User: The target is thioredoxin from Eubacteriales: MKILELTEQNFEQYVMHSEKPVIVDFYAPWCAPCKSMAPVLEELSSEHPDCPIGKVNVDEYPNLAREFQVMSVPTFFLIKNGKPEKRVTGAVKKSELEKWCIQAES

The starting nanobody, numbered sequentially, is: EVQLVESGGGLVQAGGSLRLSCAASGSTFSLNGRRWYRQAPGKQRELVASISLGGYAYYVDSVKGRFTISRDNAENTLYLQMNSLKPEDTAVYYCWDFEIGDVIKTYWGQGTQVTVSS

The predicted pose of the binder on its target:
């Protein structure tokens, strides 16, 4: 499953109007912890097709980052039914994000 | 503490129009949710329309071309202009807001009833 590059123009359709829970990764290209998370997210995305993952470049889309009050990167949200349900800041283990996908199905 | 108040609902005949408003009160924060939901009898609450900070609006297919979402940041108010109303638009309409701190807090208004008669 491909990680979707989210933009101000597609965010509402792919994230807020999604019928599936979505993990959103707010990142910056210069952020070393963000880079370390890339392979983790690719693996998680391929393993959980019912929990799509998208990413937002905060340098390109500062208004989206501001909307979600992102103060540092990486920051991950679980969004379900158009609502942010969970947030974590910093690089995290795959298992933490995987729990989000599993719990969102319940 | 954020309190959301929806207004503008009522009884209208098919083909008519209504303008819904959602205002936040008792809050020092801007309205962040920028989304309208509705719940018809016996159905789950569904997202109807949203508008991004940049002004890009998105609508579910059933209301495209008939509903217009807008926001007045100076008044901290969200609007939904509903034209060409149909009986299937009958629902309680809600706005929604959220606050992100140590934990995520979400807020629903009490809702405003829209009833469209044939």
């Amino acid at each position: 499953m491909k990680i979707l590059e989210l933009t101000e123009q597609n965010f509402e359709q792919y994230v807020m109007h999604s019928e599936k829970p979505v993990i959103v990764d707010f990142y910056a290209p210069w952020c070393a912890p963000c880079k370390s998370m890339a392979p983790v997210l690719e693996e998680l995305s391929s393993e959980h097709p019912d929990c799509p993952i998208g990413k937002v470049n905060v340098d390109e889309y500062p208004n989206l980052a501001r909307e979600f009050q992102v103060m540092s990167v990486p920051t991950f949200f679980l969004i379900k039914n158009g609502k942010p349900e969970k947030r974590v800041t910093g690089a995290v283990k795959k298992s933490e994000l995987e729990k989000w996908c599993i719990q969102a199905e319940s | 503490e954020v309190q959301l108040v929806e207004s503008g609902g009522g009884l209208v005949q098919a083909g008519g129009s209504l303008r819904l408003s959602c205002a936040a009160s008792g809050s020092t924060f801007s309205l962040n949710g920028r989304r309208w939901y509705r719940q018809a009898p016996g159905k789950q609450r569904e997202l109807v329309a949203s508008i991004s900070l940049g002004g890009y609006a998105y609508y579910v297919d059933s209301v495209k071309g008939r509903f217009t979402i807008s926001r007045d940041n100076a008044e901290n108010t969200l609007y939904l202009q509903m034209n060409s109303l149909k009986p299937e638009d009958t629902a309680v309409y809600y706005c929604w807001d959220f606050e992100i701190g140590d934990v995520i807090k979400t807020y629903w208004g009490q809702g405003t009833q829209v009833t469209v008669s044939s």

Expert: All structures and binding changes here are computed predictions, not measurements.

User: Will G54→S + I104→E let the binder engage the target more strongly?

Expert: No, far less strongly in the prediction, so the starting design remains the current lead. Binder I104 rests against target F77, P84 and K86, while G54 only grazes target E8. The mutant cannot be placed reliably. A charge on that largely nonpolar patch may be the problem, though the swaps are not separated.

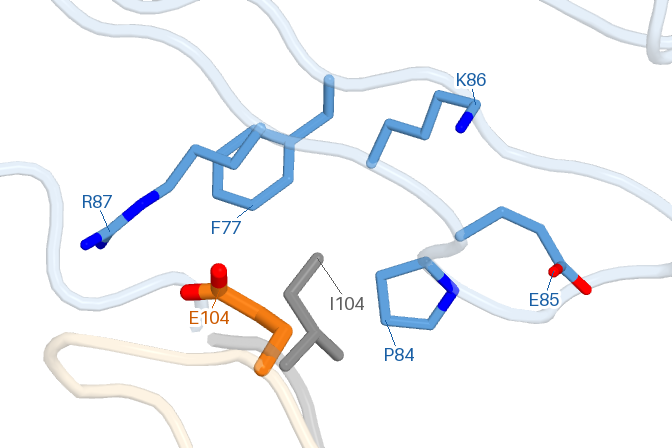
I104→E near target F77, P84 and K86, with the old side chain gray, the new one orange and target residues blue. Here and below, any dashes link polar atoms that lie close in one sampled model; the description keeps to bonds found in a majority of the models.

User: Rate G54→Y + I104→Y as a modification to binding.

Expert: Very harmful, the prediction suggests, and again no dependable pose emerges. Tyrosine is uncharged, so its bulk at either position is a plausible cause.

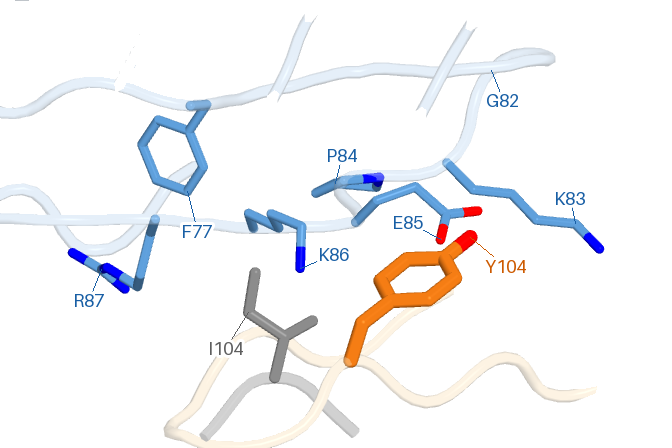
I104→Y beside target F77, P84 and K86.

User: Does Y56→S + W96→M raise, lower or preserve binding?

Expert: It raises predicted binding greatly, and both swaps enter the current lead. S56 gives up tyrosine's contact with target Q9, and M96 keeps target K83 but releases P84. Elsewhere, binder L31 meets target R66, N32 hydrogen-bonds to the target's E67 backbone, and Y37 reaches target N81. Shedding two large aromatics may let the whole face settle better.

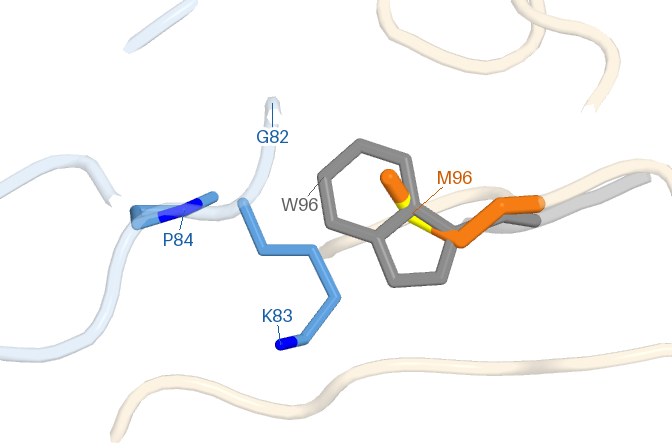
W96→M beside target G82, K83 and P84.

User: Is L31→R + G101→P something I'd regret ordering?

Expert: Probably; modelled binding gets worse. Binder L31 lies against target R66, so arginine there brings two positive charges together. Since P101 keeps the backbone hydrogen bond to target R87, repulsion seems the likelier cause.

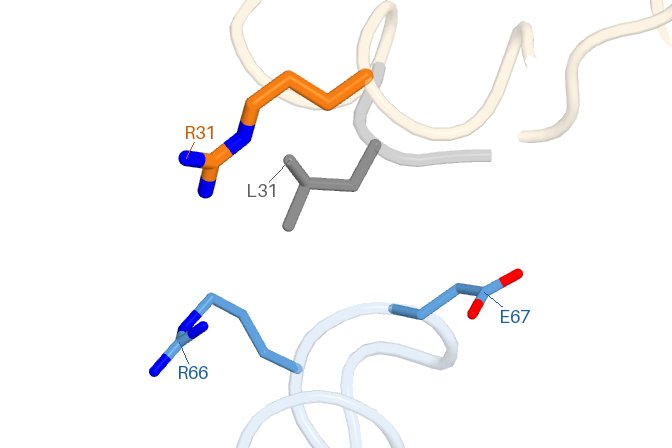
L31→R near target R66 and E67.

User: Report the expected outcome of F98→Y + I100→Y relative to the current lead.

Expert: Binding is expected to be impaired. Y98 keeps target P84 but loses F68, while Y100 retains isoleucine's partners. Binder Y37 and R45 also let go of target N81. The larger, more polar side chains may fit this hydrophobic patch less well.

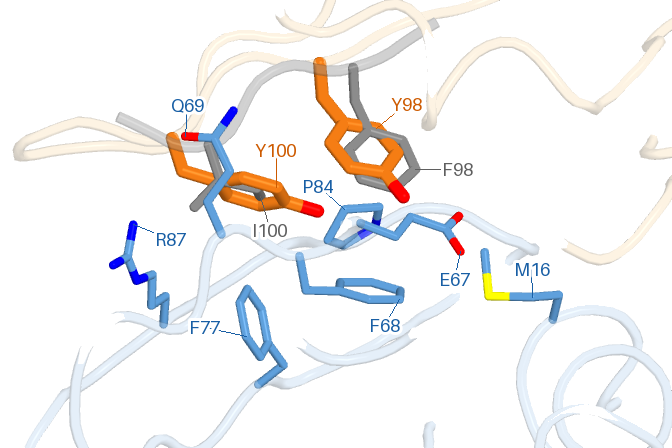
F98→Y + I100→Y among target F68, Q69, F77, P84 and R87.

User: Would S52→H + M96→L make the binder better?

Expert: Probably not; predicted binding looks unchanged, and neither swap is kept. Where serine only brushes target E12, H52 presses against it and hydrogen-bonds to target E67. However, binder N32 and R34 lose their polar links to that same E67, and L96 draws back from target K83. Gains and losses may cancel.

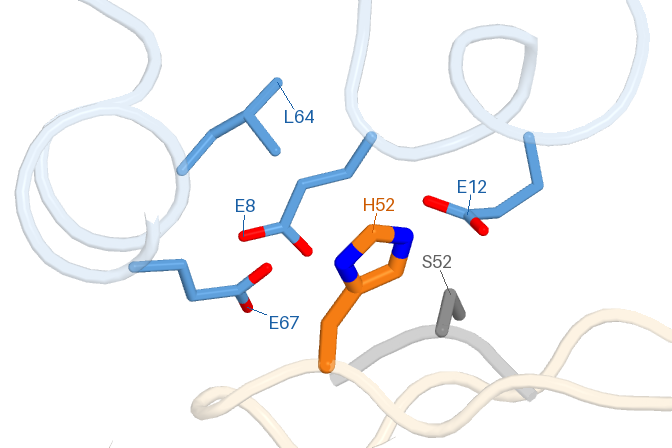
S52→H among target E8, E12, L64 and E67.

User: Will L31→N + G101→A give stronger engagement?

Expert: No, it is computed to be about as strong, so the current lead stands. N31 loses leucine's contact with target R66, which suggests that contact is dispensable. A101 keeps the hydrogen bond to target R87, which uses the binder's backbone.

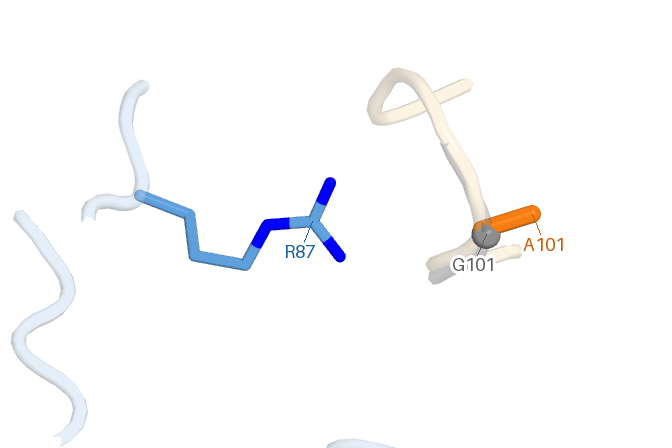
G101→A next to target R87.

User: How do you rate N32→G?

Expert: Neutral, most likely, going by the prediction, and it is not carried forward. Glycine drops asparagine's packing and hydrogen bond with target E67, while binder L53 picks up target R66, perhaps compensating.

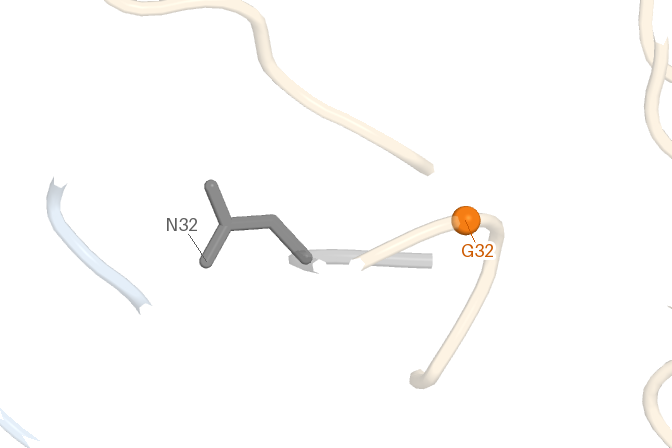
N32→G, with the old binder laid onto the new pose.

User: Indicate whether R35→Q + Y58→N raises, lowers or preserves binding.

Expert: It lowers predicted binding. Q35 loses the salt bridge to target E12 and hardly reaches M16. N58 still touches target E12, Q13 and H17, but trades a hydrogen bond to the Q9 backbone for one to H17. Binder L31, N32 and Y37 lose contacts too, and either swap could be responsible.

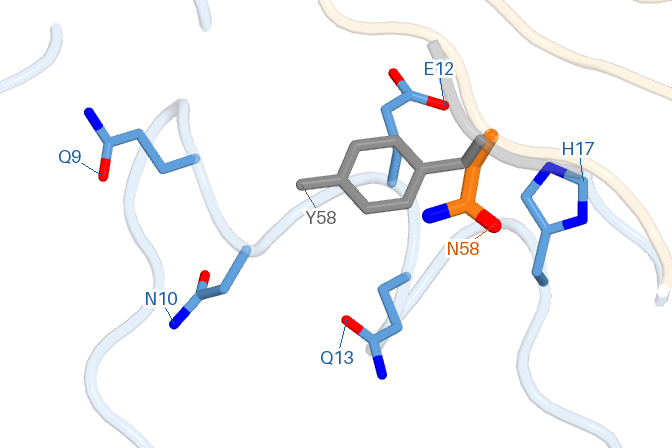
Y58→N beside target Q9, E12, Q13 and H17.

User: Would I regret ordering L53→A + I100→Y?

Expert: Probably; computed binding gets much worse. Alanine gives up most of leucine's contact with target N63 and E67. Y100 holds target F68, Q69 and F77 but loses P84 and R87, and nearby binder D102 and I104 shed contacts. Both mutants carrying Y100 fall behind, hinting that isoleucine fits better.

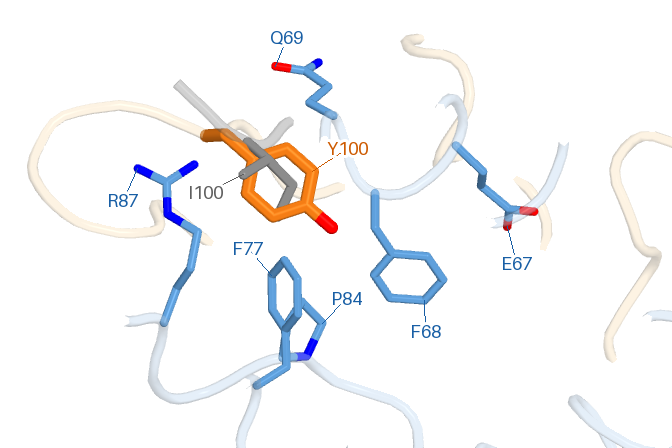
I100→Y among target F68, Q69, F77, P84 and R87.

User: What is the expected outcome of R34→D + Y58→N against the current lead?

Expert: Binding is predicted to be severely impaired. Binder R34 forms salt bridges with target E12 and E67; aspartate loses both and is probably repelled by these acids. Meanwhile, N58 retains only target E12 among tyrosine's partners.

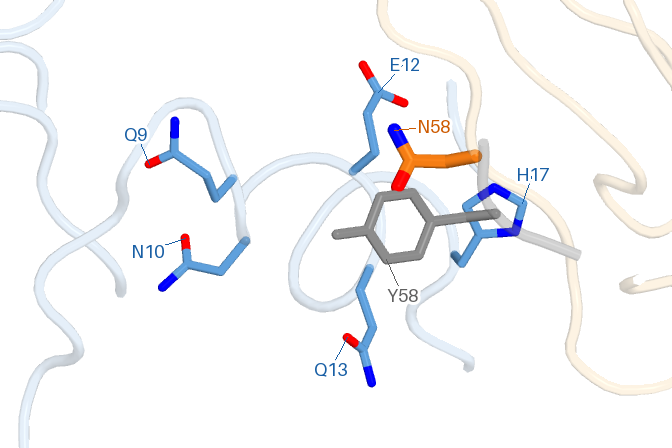
Y58→N near target Q9, E12, Q13 and H17.

User: Would R35→P + G101→R make the binder better?

Expert: Probably not; the prediction looks far worse and offers no trustworthy pose. In the current lead, R35 engages target E12 and M16, and G101 bonds to target R87. Proline may distort the binder's strand, or the new arginine may repel target R87.

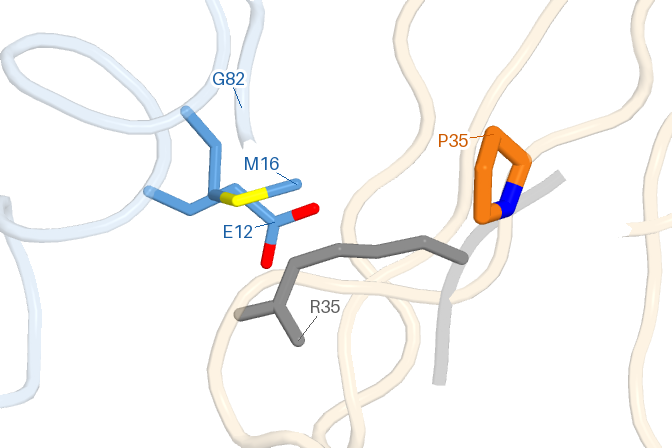
R35→P near target E12, M16 and G82.

User: Will S30→N + K105→T let the binder engage more strongly?

Expert: Yes, more strongly as modelled, and both swaps join the current lead. Neither position touches the target steadily, before or after. Binder S52 gains target E8 and E12, and L53 gains target R66, but other contacts go, including R34's salt bridge to target E67. The contacts don't clearly explain the gain.

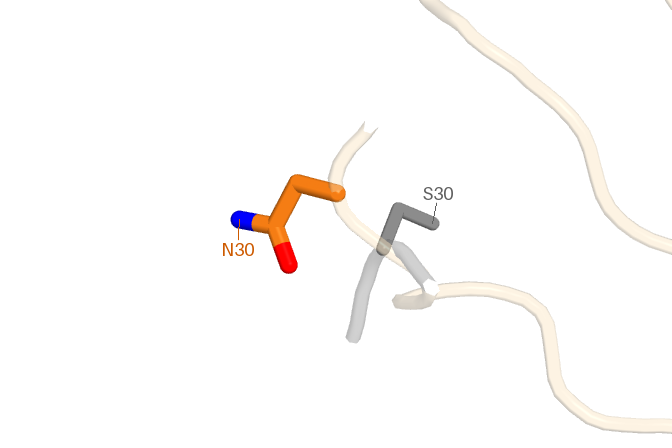
S30→N, with no target residue close enough to draw.

User: Rate V103→T for binding.

Expert: Most likely neutral in the prediction, so the current lead keeps valine. Both similarly sized side chains only skim target R87, leaving the added hydroxyl little apparent role.

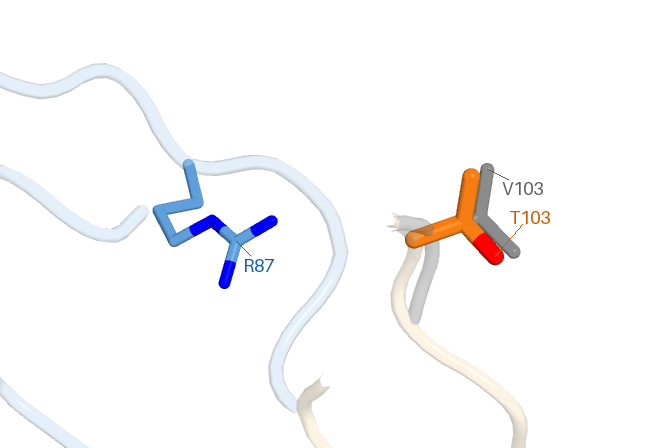
V103→T beside target R87.

User: Does R35→S raise, lower or preserve binding?

Expert: It raises predicted binding, and this mutant becomes the current lead. Serine gives up arginine's salt bridges to target E12 and E67 and its contact with M16. Binder R34 takes over both bridges, and I100 gains target P84. The adjacent arginines may compete for the same acids. This also points to Y58→N as the likelier liability in the earlier R35→Q mutant.

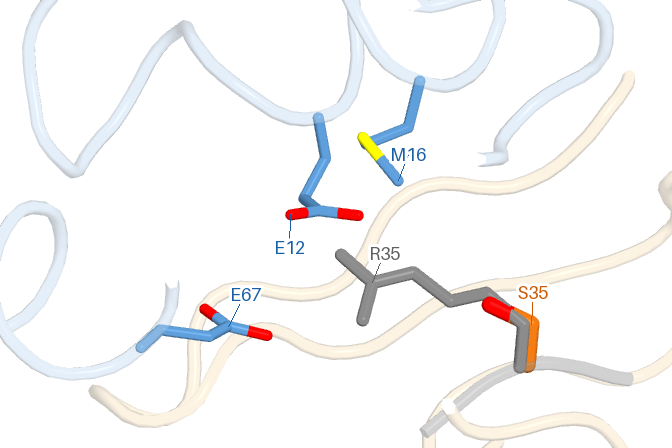
R35→S near target E12, M16 and E67.

User: Is Y58→N + I104→R an order I'd regret?

Expert: Probably; predicted binding gets far worse, with no reliable placement. The swaps remove the ring lying on target E12, Q13 and H17 and the isoleucine covering target F77, P84 and K86. Arginine may also suit that lysine's neighborhood poorly.

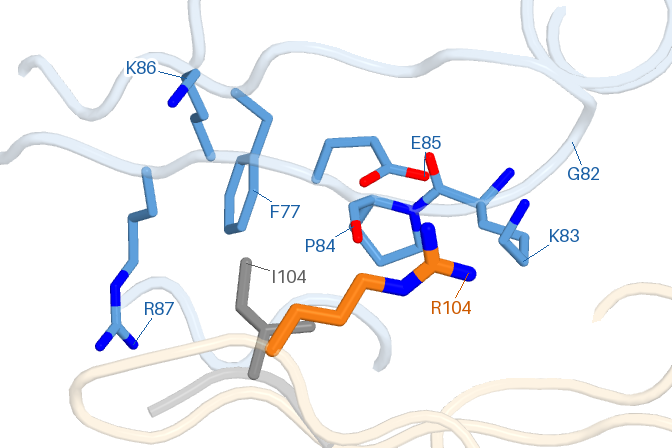
I104→R near target F77, P84 and K86, with the mutant laid onto the earlier design's pose.

User: Report the expected outcome of I51→N + Y58→S.

Expert: Expect binding far below the current lead's. S58 keeps target E12 and H17 but loses Q13, and binder S56 loses its hydrogen bond to target E8. Position 51 hardly meets the target either way, so any harm from asparagine may arise within the nanobody's fold.

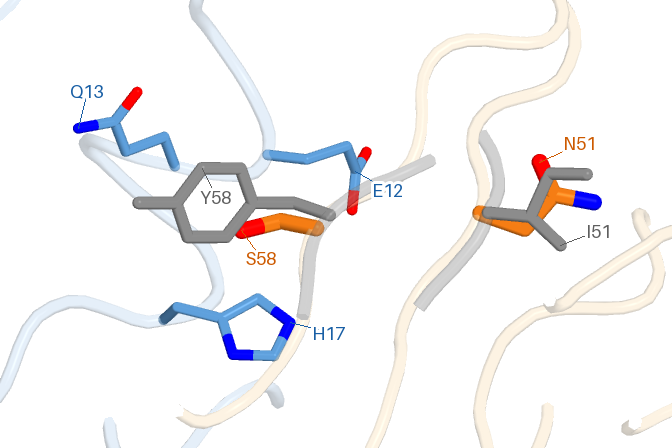
I51→N + Y58→S beside target E12, Q13 and H17.

User: Would S50→Y + Y58→S improve the binder?

Expert: Probably not; modelled binding looks much worse. Y50 exchanges serine's hydrogen bonds to target E12 and H17 for one to E67, and S58 again loses target Q13. Binder R34 and S52 both lose links to target E12, suggesting that the new ring crowds them out.

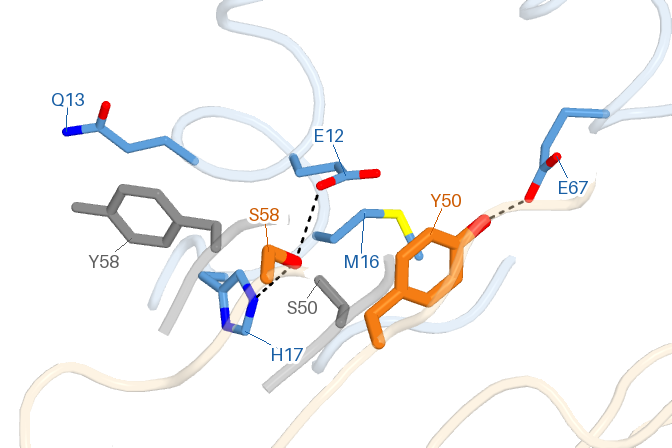
S50→Y + Y58→S among target E12, Q13, M16, H17 and E67.

User: Which design comes out best overall?

Expert: The one carrying S30→N + R35→S + Y56→S + W96→M + K105→T. It has a confidently modelled interface and is predicted to bind far better than the start: EVQLVESGGGLVQAGGSLRLSCAASGSTFNLNGRSWYRQAPGKQRELVASISLGGSAYYVDSVKGRFTISRDNAENTLYLQMNSLKPEDTAVYYCMDFEIGDVITTYWGQGTQVTVSS

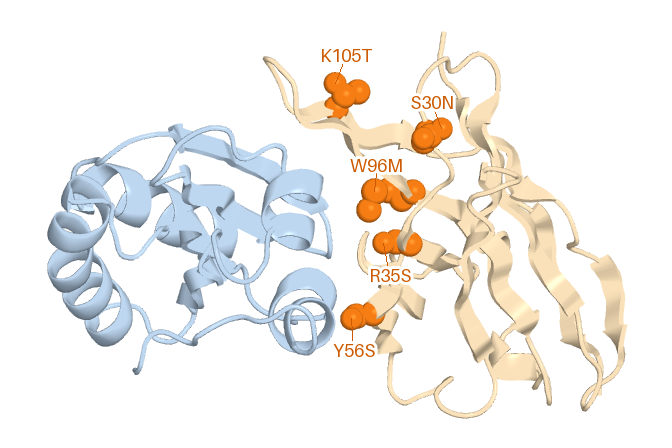
The final complex, with the target pale blue, the binder pale orange and side chains that differ from the start as orange spheres.

User: What does this target want from a binder?

Expert: The predictions favor hydrophobic CDR3 side chains, F98, I100 and I104, over the target's F68, F77 and P84 patch, with the backbone of binder G101 and D102 bonding to target R87. At target E12 and E67, they favor a single arginine, binder R34, with a small neighbor at 35. Binder serines 50, 52 and 56 supply hydrogen bonds around target E8, E12 and H17, and binder Y58 lays its ring across target E12, Q13 and H17. The smaller S56 and M96 are favored as a pair, while positions 32 and 103 tolerate the swaps tried.

Mutants fare worse with charge or bulk at binder position 104, tyrosine at 50 or 100, an acid at 34, proline at 35, arginine at 31, or no ring at 58. All those warnings come from paired swaps, so the blame on any single position is an inference.